The starting design was a 123-residue nanobody against a bacterial Roadblock/LAMTOR2 domain-containing protein, which it met through its CDR2 and CDR3 loops. All structures and binding outcomes here were computed, and none was measured. Numbering runs sequentially along each chain, without an antibody scheme.

Target: MTDTPIIMREQQYEQINAVLQKLRADSQARVVFLVDKNGQPIAIQGEIGGLDTTGLASLAAGNVAATGGMARLIGEKEFPTLSHEGERESIYISVLGRTLLVVVFDERSSLGLVKLRVRQASQELAVIFDEIARTSGERRAEDLSAFAEITDEDIDSLFR

Starting nanobody: QVQLQESGGGLVQAGDSLRLSCAASGRTFSIGAMGWFRQAPGKEREFVAASGINTLYADSVKGRFTISRNNAKNTVYLQMNSLKPEDTAVYYCVASSWYGADLLRFASGAEYWGQGTQVTVSS

Predicted complex (target, then binder):
């Protein structure tokens, strides 16, 4: 596994949020969120009231990890998507490199619409993730510490 | 599993500056964003500032307070300048697993809470 830290700048975070906000609106989803494969949540948009968002993000990552074993047993590297249909709400999960894009939706939408909009959002996110990977490599070449990400320079400037 | 310990509170006069610190310990690798809430006597907890990938401030403190982090020390700071008696409160350090600070605008989005440090600003 790569030990290279990924440094996400605030502008890239806002670009991701804009994609998620558009995805939620276009798919008519209840909530959309992005989480890494280790379960660390990244960004979320939508109707979060009454929802254990951190628990859901962790379980989504665990779900993908658990079903990865099933994929390998039938000769697949991984399942690129997972769908869980509930009585009232459904969950669609799409694997995007090191992250998962998760959509929770109900009868206001459909699996077909969600799949379409997730494909479009994934293309936009891939561009942003490529930029993040490129700029993290450039920053790493100039930085000698994995801890030079978001606060050291800010701390010095605030207290000097 | 994550413990937050505030320090730096005290009694100051209006116009003074004060710096709060909060150190996280335990399973700190699960922390994405950190921030501050405050609670004045007889009032509900209110959001002050949060720092994750993005940085957010309550309107009442913009321009006077600055939040910052030292990830190597798992520590968040709140520099409070131009203090007013209205800033008198118990200040709580908060943390969330989410990389963005957005959920820390709400008390329900704060997964971890410190015990608080008293800041009193006399006129």

In CDR2, Ile53 and Asn54 rested on the target's Tyr13 and nearby residues. CDR3 laid Trp98 across a largely hydrophobic patch around the target's Ile42 and Ile44, while Asp102 and Glu111 formed hydrogen bonds on either side. Each variant was built on the current lead, initially this design, and compared with it. Substitutions always refer to the nanobody.

The first variant combined Ser97→Tyr, Trp98→Met and Asp102→Trp. Ser97 had touched the target's Pro41, Trp98 had covered its hydrophobic patch, and Asp102 had hydrogen-bonded to its Tyr13. Applied to this binder, the trio was predicted to be highly detrimental. No reliable pose emerged. Losing both a broad ring and a hydrogen bond could explain that, though the effects cannot be separated.

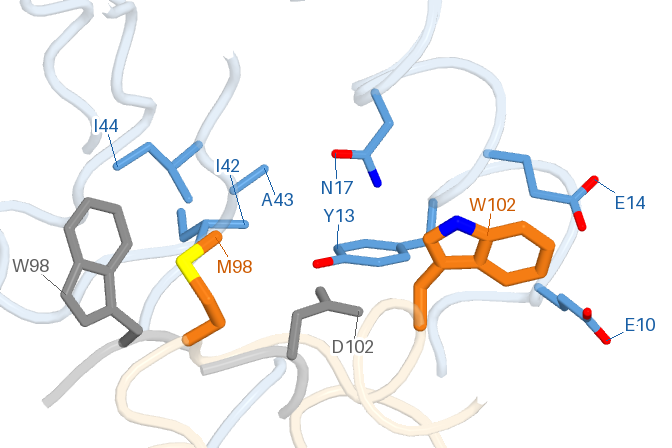
Trp98→Met and Asp102→Trp near the target's Tyr13 and Ile42 to Ile44, with old side chains gray, new ones orange and target residues blue. Each close-up shows one of several predicted models, with close polar atoms joined by dashes; the text goes by what most predictions agree on, which may be fewer bonds.

Next came Tyr99→Leu, Gly100→Ile and Asp102→Phe. Tyr99 had leaned on the target's Gln40 and Ile42 and bonded backbone to backbone with Pro41. Gly100 had grazed its Tyr13 and Ile42, beside Asp102's hydrogen bond. Predicted binding got much worse, and the placement was uncertain. Phenylalanine cannot replace that bond, and isoleucine may have crowded the loop.

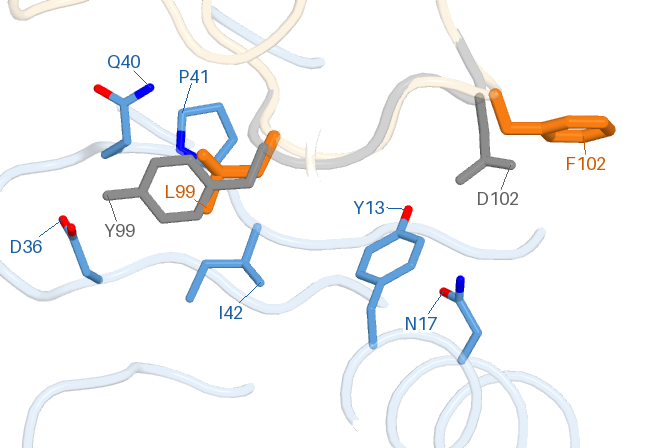
Tyr99→Leu and Asp102→Phe overlaid on the lead's pose, near the target's Tyr13, Pro41 and Ile42.

Ser97→Pro and Ser108→Asp changed one serine that sat against the target's Pro41 and another with no stable contact. With both applied, predicted binding was roughly maintained, and the lead stayed. The nanobody shifted: Pro97 touched the target's Pro41 and Thr54 and made a backbone hydrogen bond to Gln40, while Glu111 stopped packing on Thr54. Asp108 found no partner. Gains and losses may have cancelled.

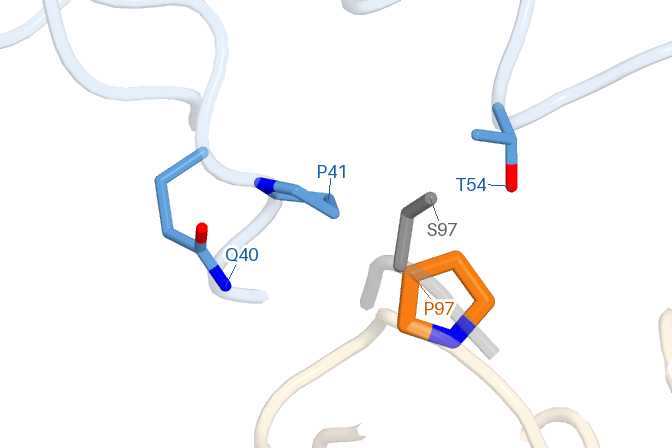
Ser97→Pro beside the target's Gln40, Pro41 and Thr54.

Ser97→Pro was then paired with Leu103→Pro, replacing a leucine that lay on the target's Ile44. Given this pair, predicted binding dropped sharply, with no dependable pose. Since Pro97 had just been tolerated, suspicion falls on Pro103, which could have distorted the loop's backbone.

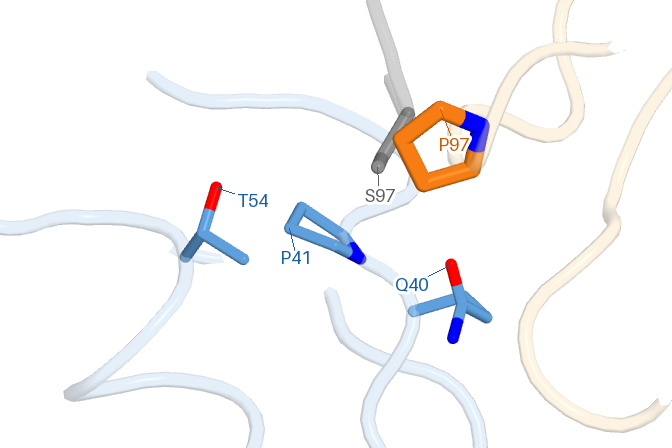
Ser97→Pro with the target's Gln40, Pro41 and Thr54.

Another variant carried Phe29→His, Trp98→Asn and Leu103→Met. Phe29, in CDR1, had only brushed the target's Gln40, whereas Trp98 and Leu103 both pressed on its Ile44. The set was predicted to be detrimental, and the complex could not be modelled with confidence. A small, polar asparagine seems a poor cover for the patch that tryptophan had spanned.

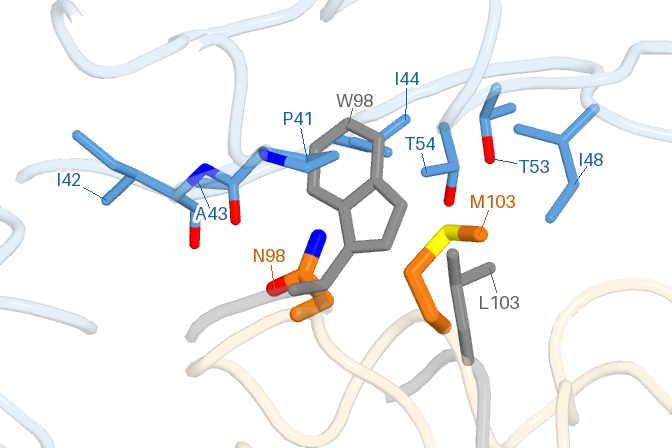
Trp98→Asn and Leu103→Met by the target's Pro41 to Ile44, Thr53 and Thr54.

Gly52→Leu and Leu103→Lys altered a CDR2 glycine with no lasting target contact and the leucine on the target's Ile44. When it came to this pair, computed binding got far worse, and no convincing arrangement appeared. Lysine may have brought a charge onto a nonpolar surface, or leucine may have strained CDR2.

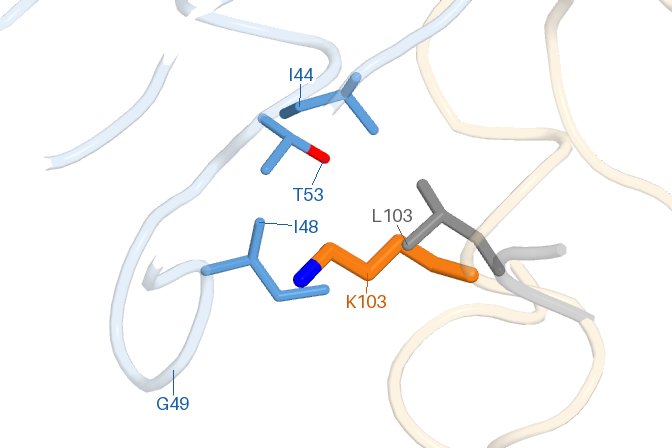
Leu103→Lys overlaid on the lead's pose, near the target's Ile44 and Ile48.

Thr55→Ala and Asp102→Asn removed a threonine that skimmed the target's Glu10 and neutralized the aspartate bonded to its Tyr13. With these applied, predicted binding was greatly reduced, and the pose was unresolved. Asparagine keeps aspartate's shape, so the charge may matter, although Thr55 could instead have been supporting its own loop.

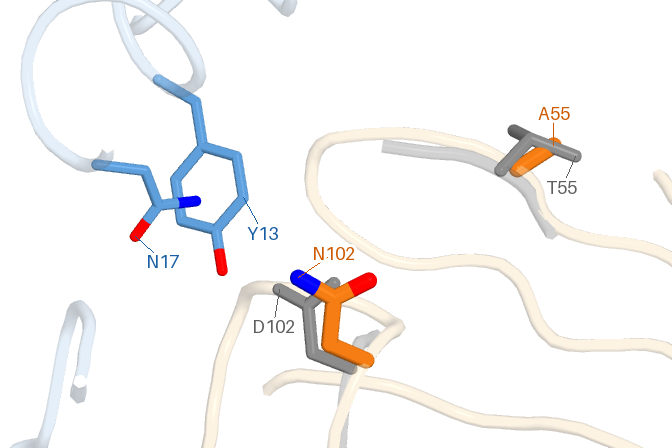
Asp102→Asn and Thr55→Ala overlaid on the lead's pose, with the target's Tyr13 and Asn17.

Gly32→Leu and Thr55→Arg enlarged a CDR1 glycine that had no regular partner and the threonine near the target's Glu10. Modelled binding fell steeply, leaving no trustworthy pose. The original contacts were too sparse to explain why.

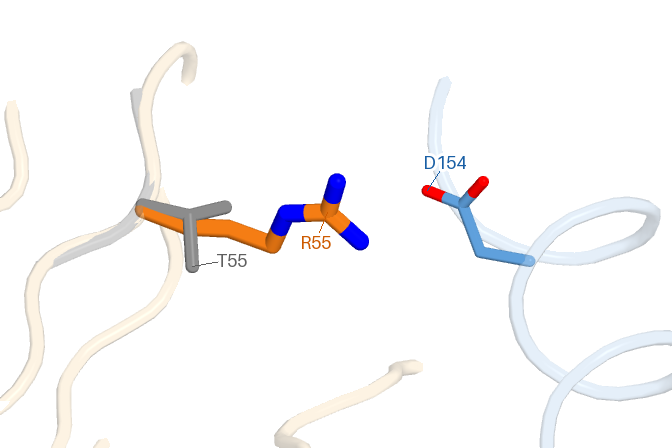
Thr55→Arg overlaid on the lead's pose, with the target's Asp154.

Ile53→Phe and Glu111→His followed. Ile53 had nestled against the target's Met8 and Tyr13, and Glu111 had touched and hydrogen-bonded to its Thr54. These substitutions were predicted to harm binding, and the placement was again doubtful. The ring may have fitted poorly, or histidine may have failed to replace the glutamate's bond.

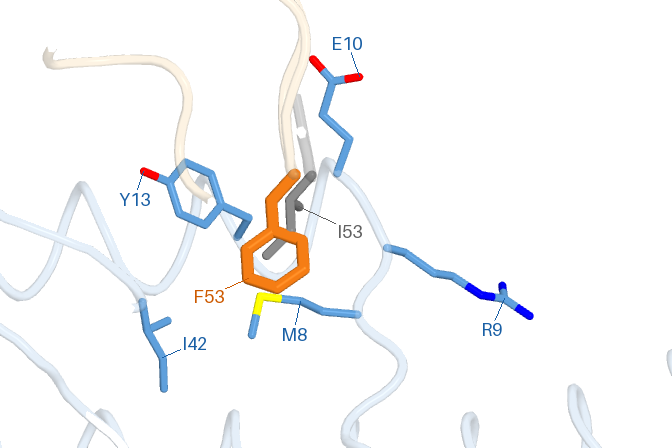
Ile53→Phe among the target's Met8, Arg9, Glu10 and Tyr13.

Thr55→His and Gly100→Phe put rings at two lightly engaged positions, one near the target's Glu10 and the other near its Tyr13 and Ile42. Here, predicted binding got much worse, without a credible pose. Glycine may be needed where CDR3 passes close to the target.

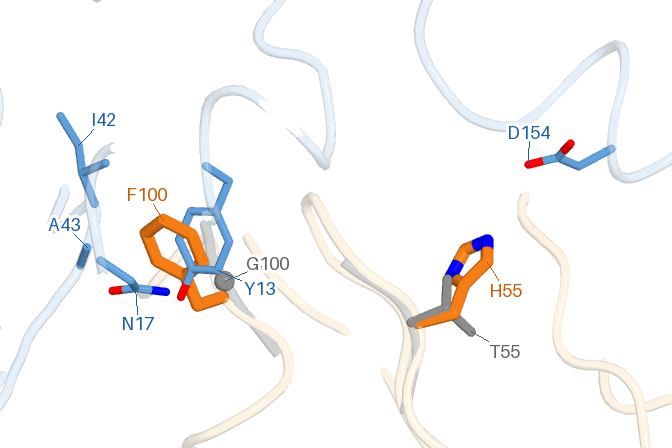
Gly100→Phe and Thr55→His overlaid on the lead's pose, near the target's Tyr13 and Ile42.

Ser97→Pro and Ser108→Asp returned with Tyr99→Leu. In the lead, Ser97 and Tyr99 met the target around Pro41, and Ser108 had no steady contact. With all three applied, predicted binding was greatly enhanced, and this became the current lead. The pose moved, putting Pro97 on the target's Thr54 and Asp108 just within reach of its Ile48 and Gly49. Leu99 kept the backbone bond and the contact with Ile42. Trp98 switched its hydrogen bond from the target's Thr54 to Thr53, Asn54 gained one to Glu14, and Asp102 gained one to Asn17, though Glu111 no longer packed on Thr54.

The other two substitutions had been about neutral together, so Leu99 made the difference in this background. Its smaller side chain perhaps let the loops settle into better hydrogen-bonding positions.

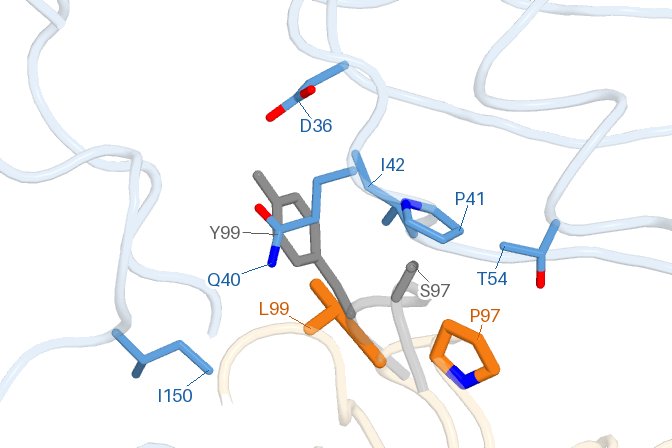
Tyr99→Leu and Ser97→Pro near the target's Gln40, Pro41, Ile42 and Thr54.

Ser96→Thr and Phe106→Met changed two CDR3 residues that had no consistent contact with the target. Given these, predicted binding rose, and both were carried forward. Met106 just reached the target's Ile48, while Thr96 remained uninvolved. Asn54 lost its packing on the target's Tyr13, and Asp102 its bond to Asn17, so the contacts do not readily account for the gain.

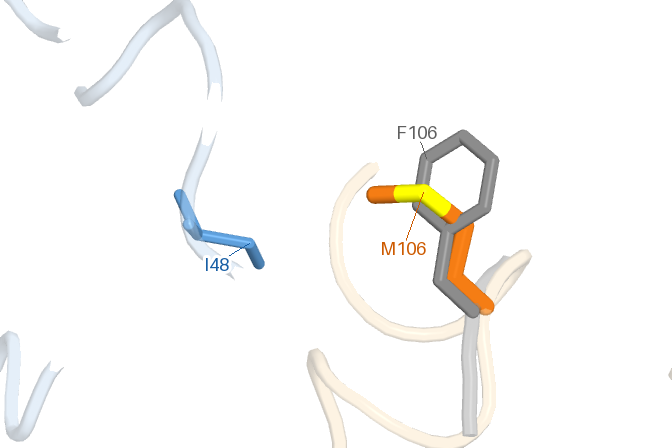
Phe106→Met beside the target's Ile48.

Thr55→His was then tried with Gly100→Val, at positions that had originally grazed the target's Glu10, Tyr13 and Ile42. Applied to the current lead, they were predicted to be strongly detrimental, and no firm pose was found. Isoleucine, phenylalanine and valine at 100 had now all accompanied large losses, suggesting little room there, though each came with other changes.

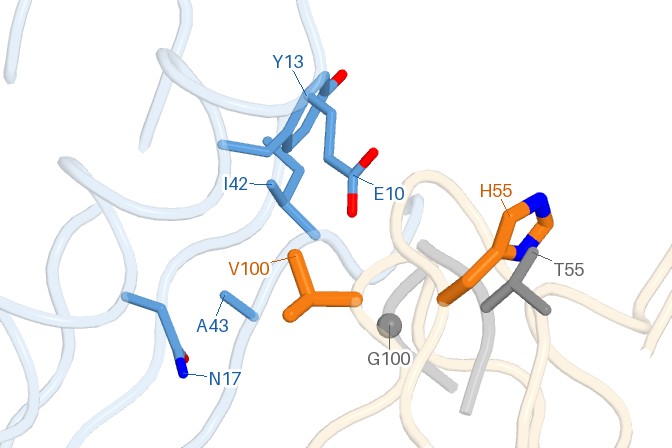
Gly100→Val and Thr55→His near the target's Glu10, Tyr13 and Ile42.

Phe29→Tyr and Leu103→Val altered a ring that no longer had a steady contact and the leucine on the target's Ile44. Predicted binding got better, making this the current lead. Tyr29 stayed clear of the target, and Val103 still met Ile44. Asn54 regained the target's Tyr13, Asp102 recovered its bond to Asn17, and Met106 now packed on Ile48. A shorter hydrophobic residue may have let CDR3 sit closer, but Tyr29 could have helped indirectly.

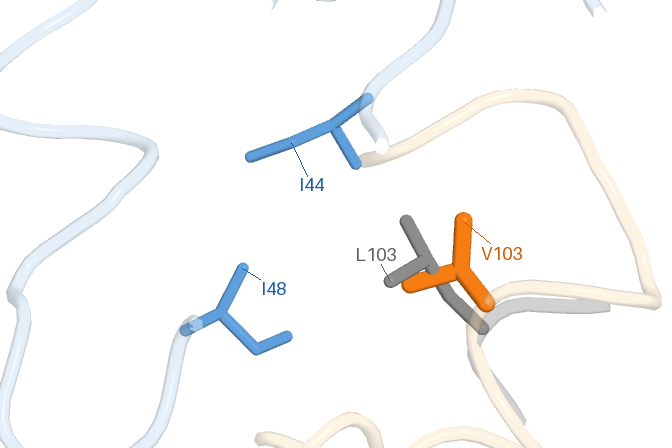
Leu103→Val next to the target's Ile44 and Ile48.

Asn54→Ser, Leu99→Tyr and Met106→Lys came next. In this lead, Asn54 touched the target's Glu10 and Tyr13 and bonded to Glu14, Leu99 packed on Ile42 and now paired with its backbone, and Met106 lay on Gln45 and Ile48. With these applied, predicted binding was much reduced. Ser54 kept only Glu10, and Lys106 had no stable partner. Tyr99 held Ile42 and reached Met8, but the pose shifted, and Asp102 and Val103 lost their packing on the target's Tyr13 and Ile44. New contacts from Ile53 and Gly100 apparently could not compensate.

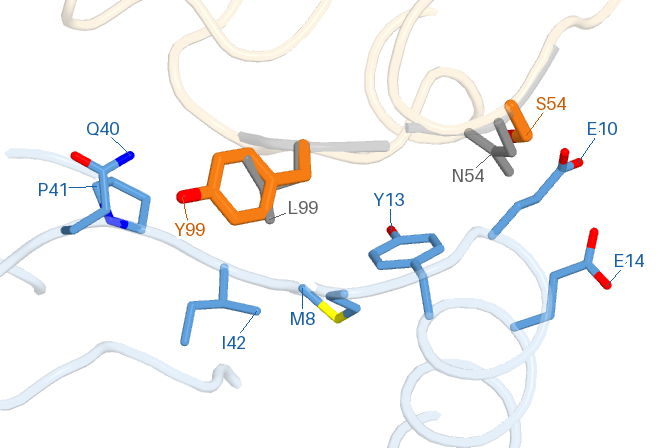
Leu99→Tyr and Asn54→Ser near the target's Met8, Glu10, Tyr13, Glu14 and Ile42.

Ile53→Met, Pro97→Ser and Met106→Lys replaced residues resting on the target's Met8, Arg9 and Tyr13, on its Thr54, and on its Gln45 and Ile48, respectively. Computed binding dropped a long way. Met53 kept the same partners, but Ser97 only brushed the target, Lys106 again disengaged, and Asp102 stopped packing on Tyr13. Losing proline's rigidity and methionine's nonpolar contact plausibly loosened CDR3.

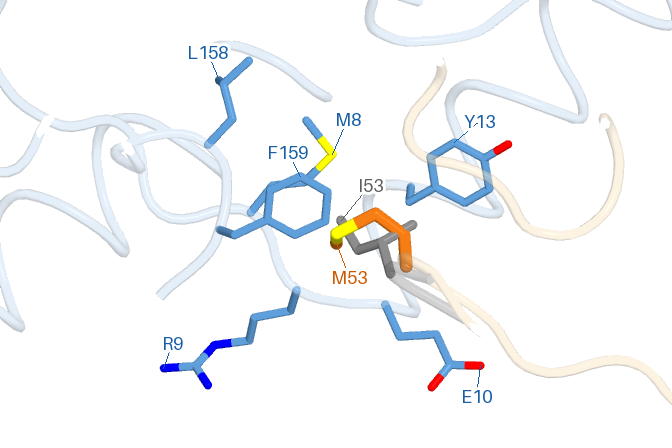
Ile53→Met by the target's Met8, Arg9, Glu10 and Tyr13.

Leu99→Trp and Met106→Asn changed the residues lying on the target's Ile42 and on its Gln45 and Ile48. The pair was predicted to be detrimental. Trp99 retained Ile42, reached the target's Met8 and hydrogen-bonded to the backbone of Pro41. Yet the pose shifted, Val103 left the target's Ile44, and Asn106 made no lasting contact. As with tyrosine, a large ring at 99 may have displaced the rest of the loop.

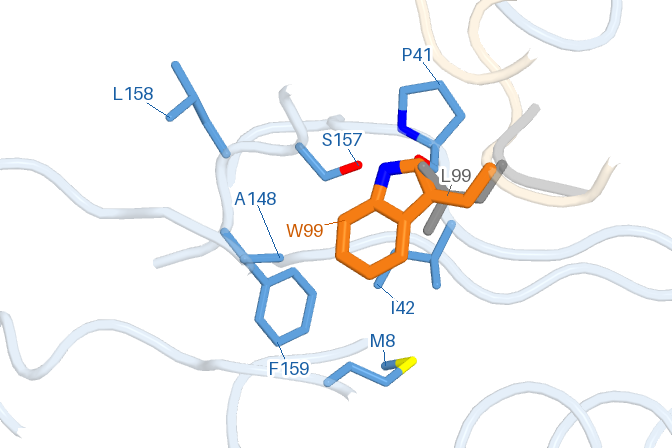
Leu99→Trp near the target's Met8, Pro41 and Ile42.

Asn54→Tyr and Leu99→Ile replaced the residues hydrogen-bonded to the target's Glu14 and to the backbone of its Ile42. Predicted binding got far worse. Tyr54 still touched the target's Glu10 and Tyr13, and Ile99 touched its Tyr13 and Ile42, but both hydrogen bonds vanished, as did Asp102's packing on Tyr13. Isoleucine branches close to the backbone, which may have hindered the pairing.

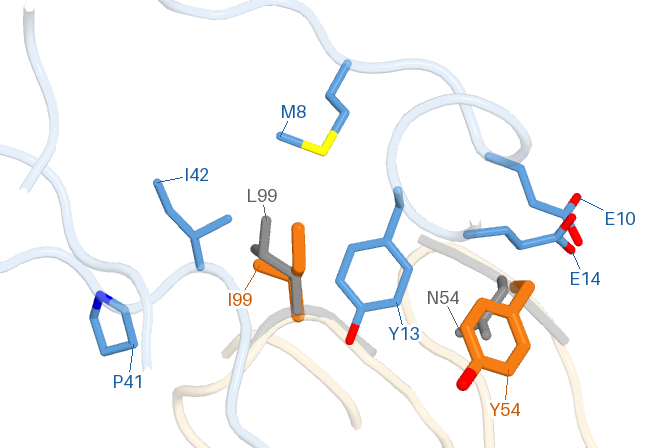
Leu99→Ile and Asn54→Tyr near the target's Glu10, Tyr13, Glu14 and Ile42.

The best design overall carried Phe29→Tyr, Ser96→Thr, Ser97→Pro, Tyr99→Leu, Leu103→Val, Phe106→Met and Ser108→Asp. It was predicted to bind far better than the start, with a confidently modelled interface.

Final nanobody: QVQLQESGGGLVQAGDSLRLSCAASGRTYSIGAMGWFRQAPGKEREFVAASGINTLYADSVKGRFTISRNNAKNTVYLQMNSLKPEDTAVYYCVATPWLGADVLRMADGAEYWGQGTQVTVSS

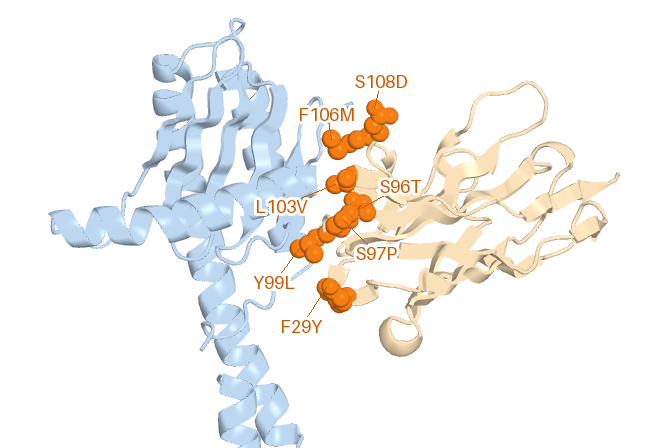
The final complex, with the target pale blue, the nanobody pale orange and the side chains that differ from the start as orange spheres.

For this target, the predictions favor a broad aromatic, the nanobody's Trp98, spread over the target's Phe33, Pro41 to Ile44 and Ala57 and hydrogen-bonded to Thr53. Around it they favor modest nonpolar side chains: Pro97 on the target's Thr54, Leu99 on Ile42 with its backbone paired, Val103 on Ile44, and Met106 on Gln45 and Ile48, with Asp108 resting on Gly49. Toward the target's first helix, they favor the nanobody's Ile53 against Met8, Arg9 and Tyr13, flanked by polar partners: Asn54 for Glu14, and Asp102 for Tyr13 and Asn17.

They argue against replacing the nanobody's Trp98, Asp102, Asn54 or Thr55, adding a side chain at Gly100, putting large rings or isoleucine at 99, or using proline or lysine at 103 and polar residues at 106. Because the substitutions came in groups, these cautions are inferences, and Leu99 alongside Pro97 and Asp108 has the most direct support.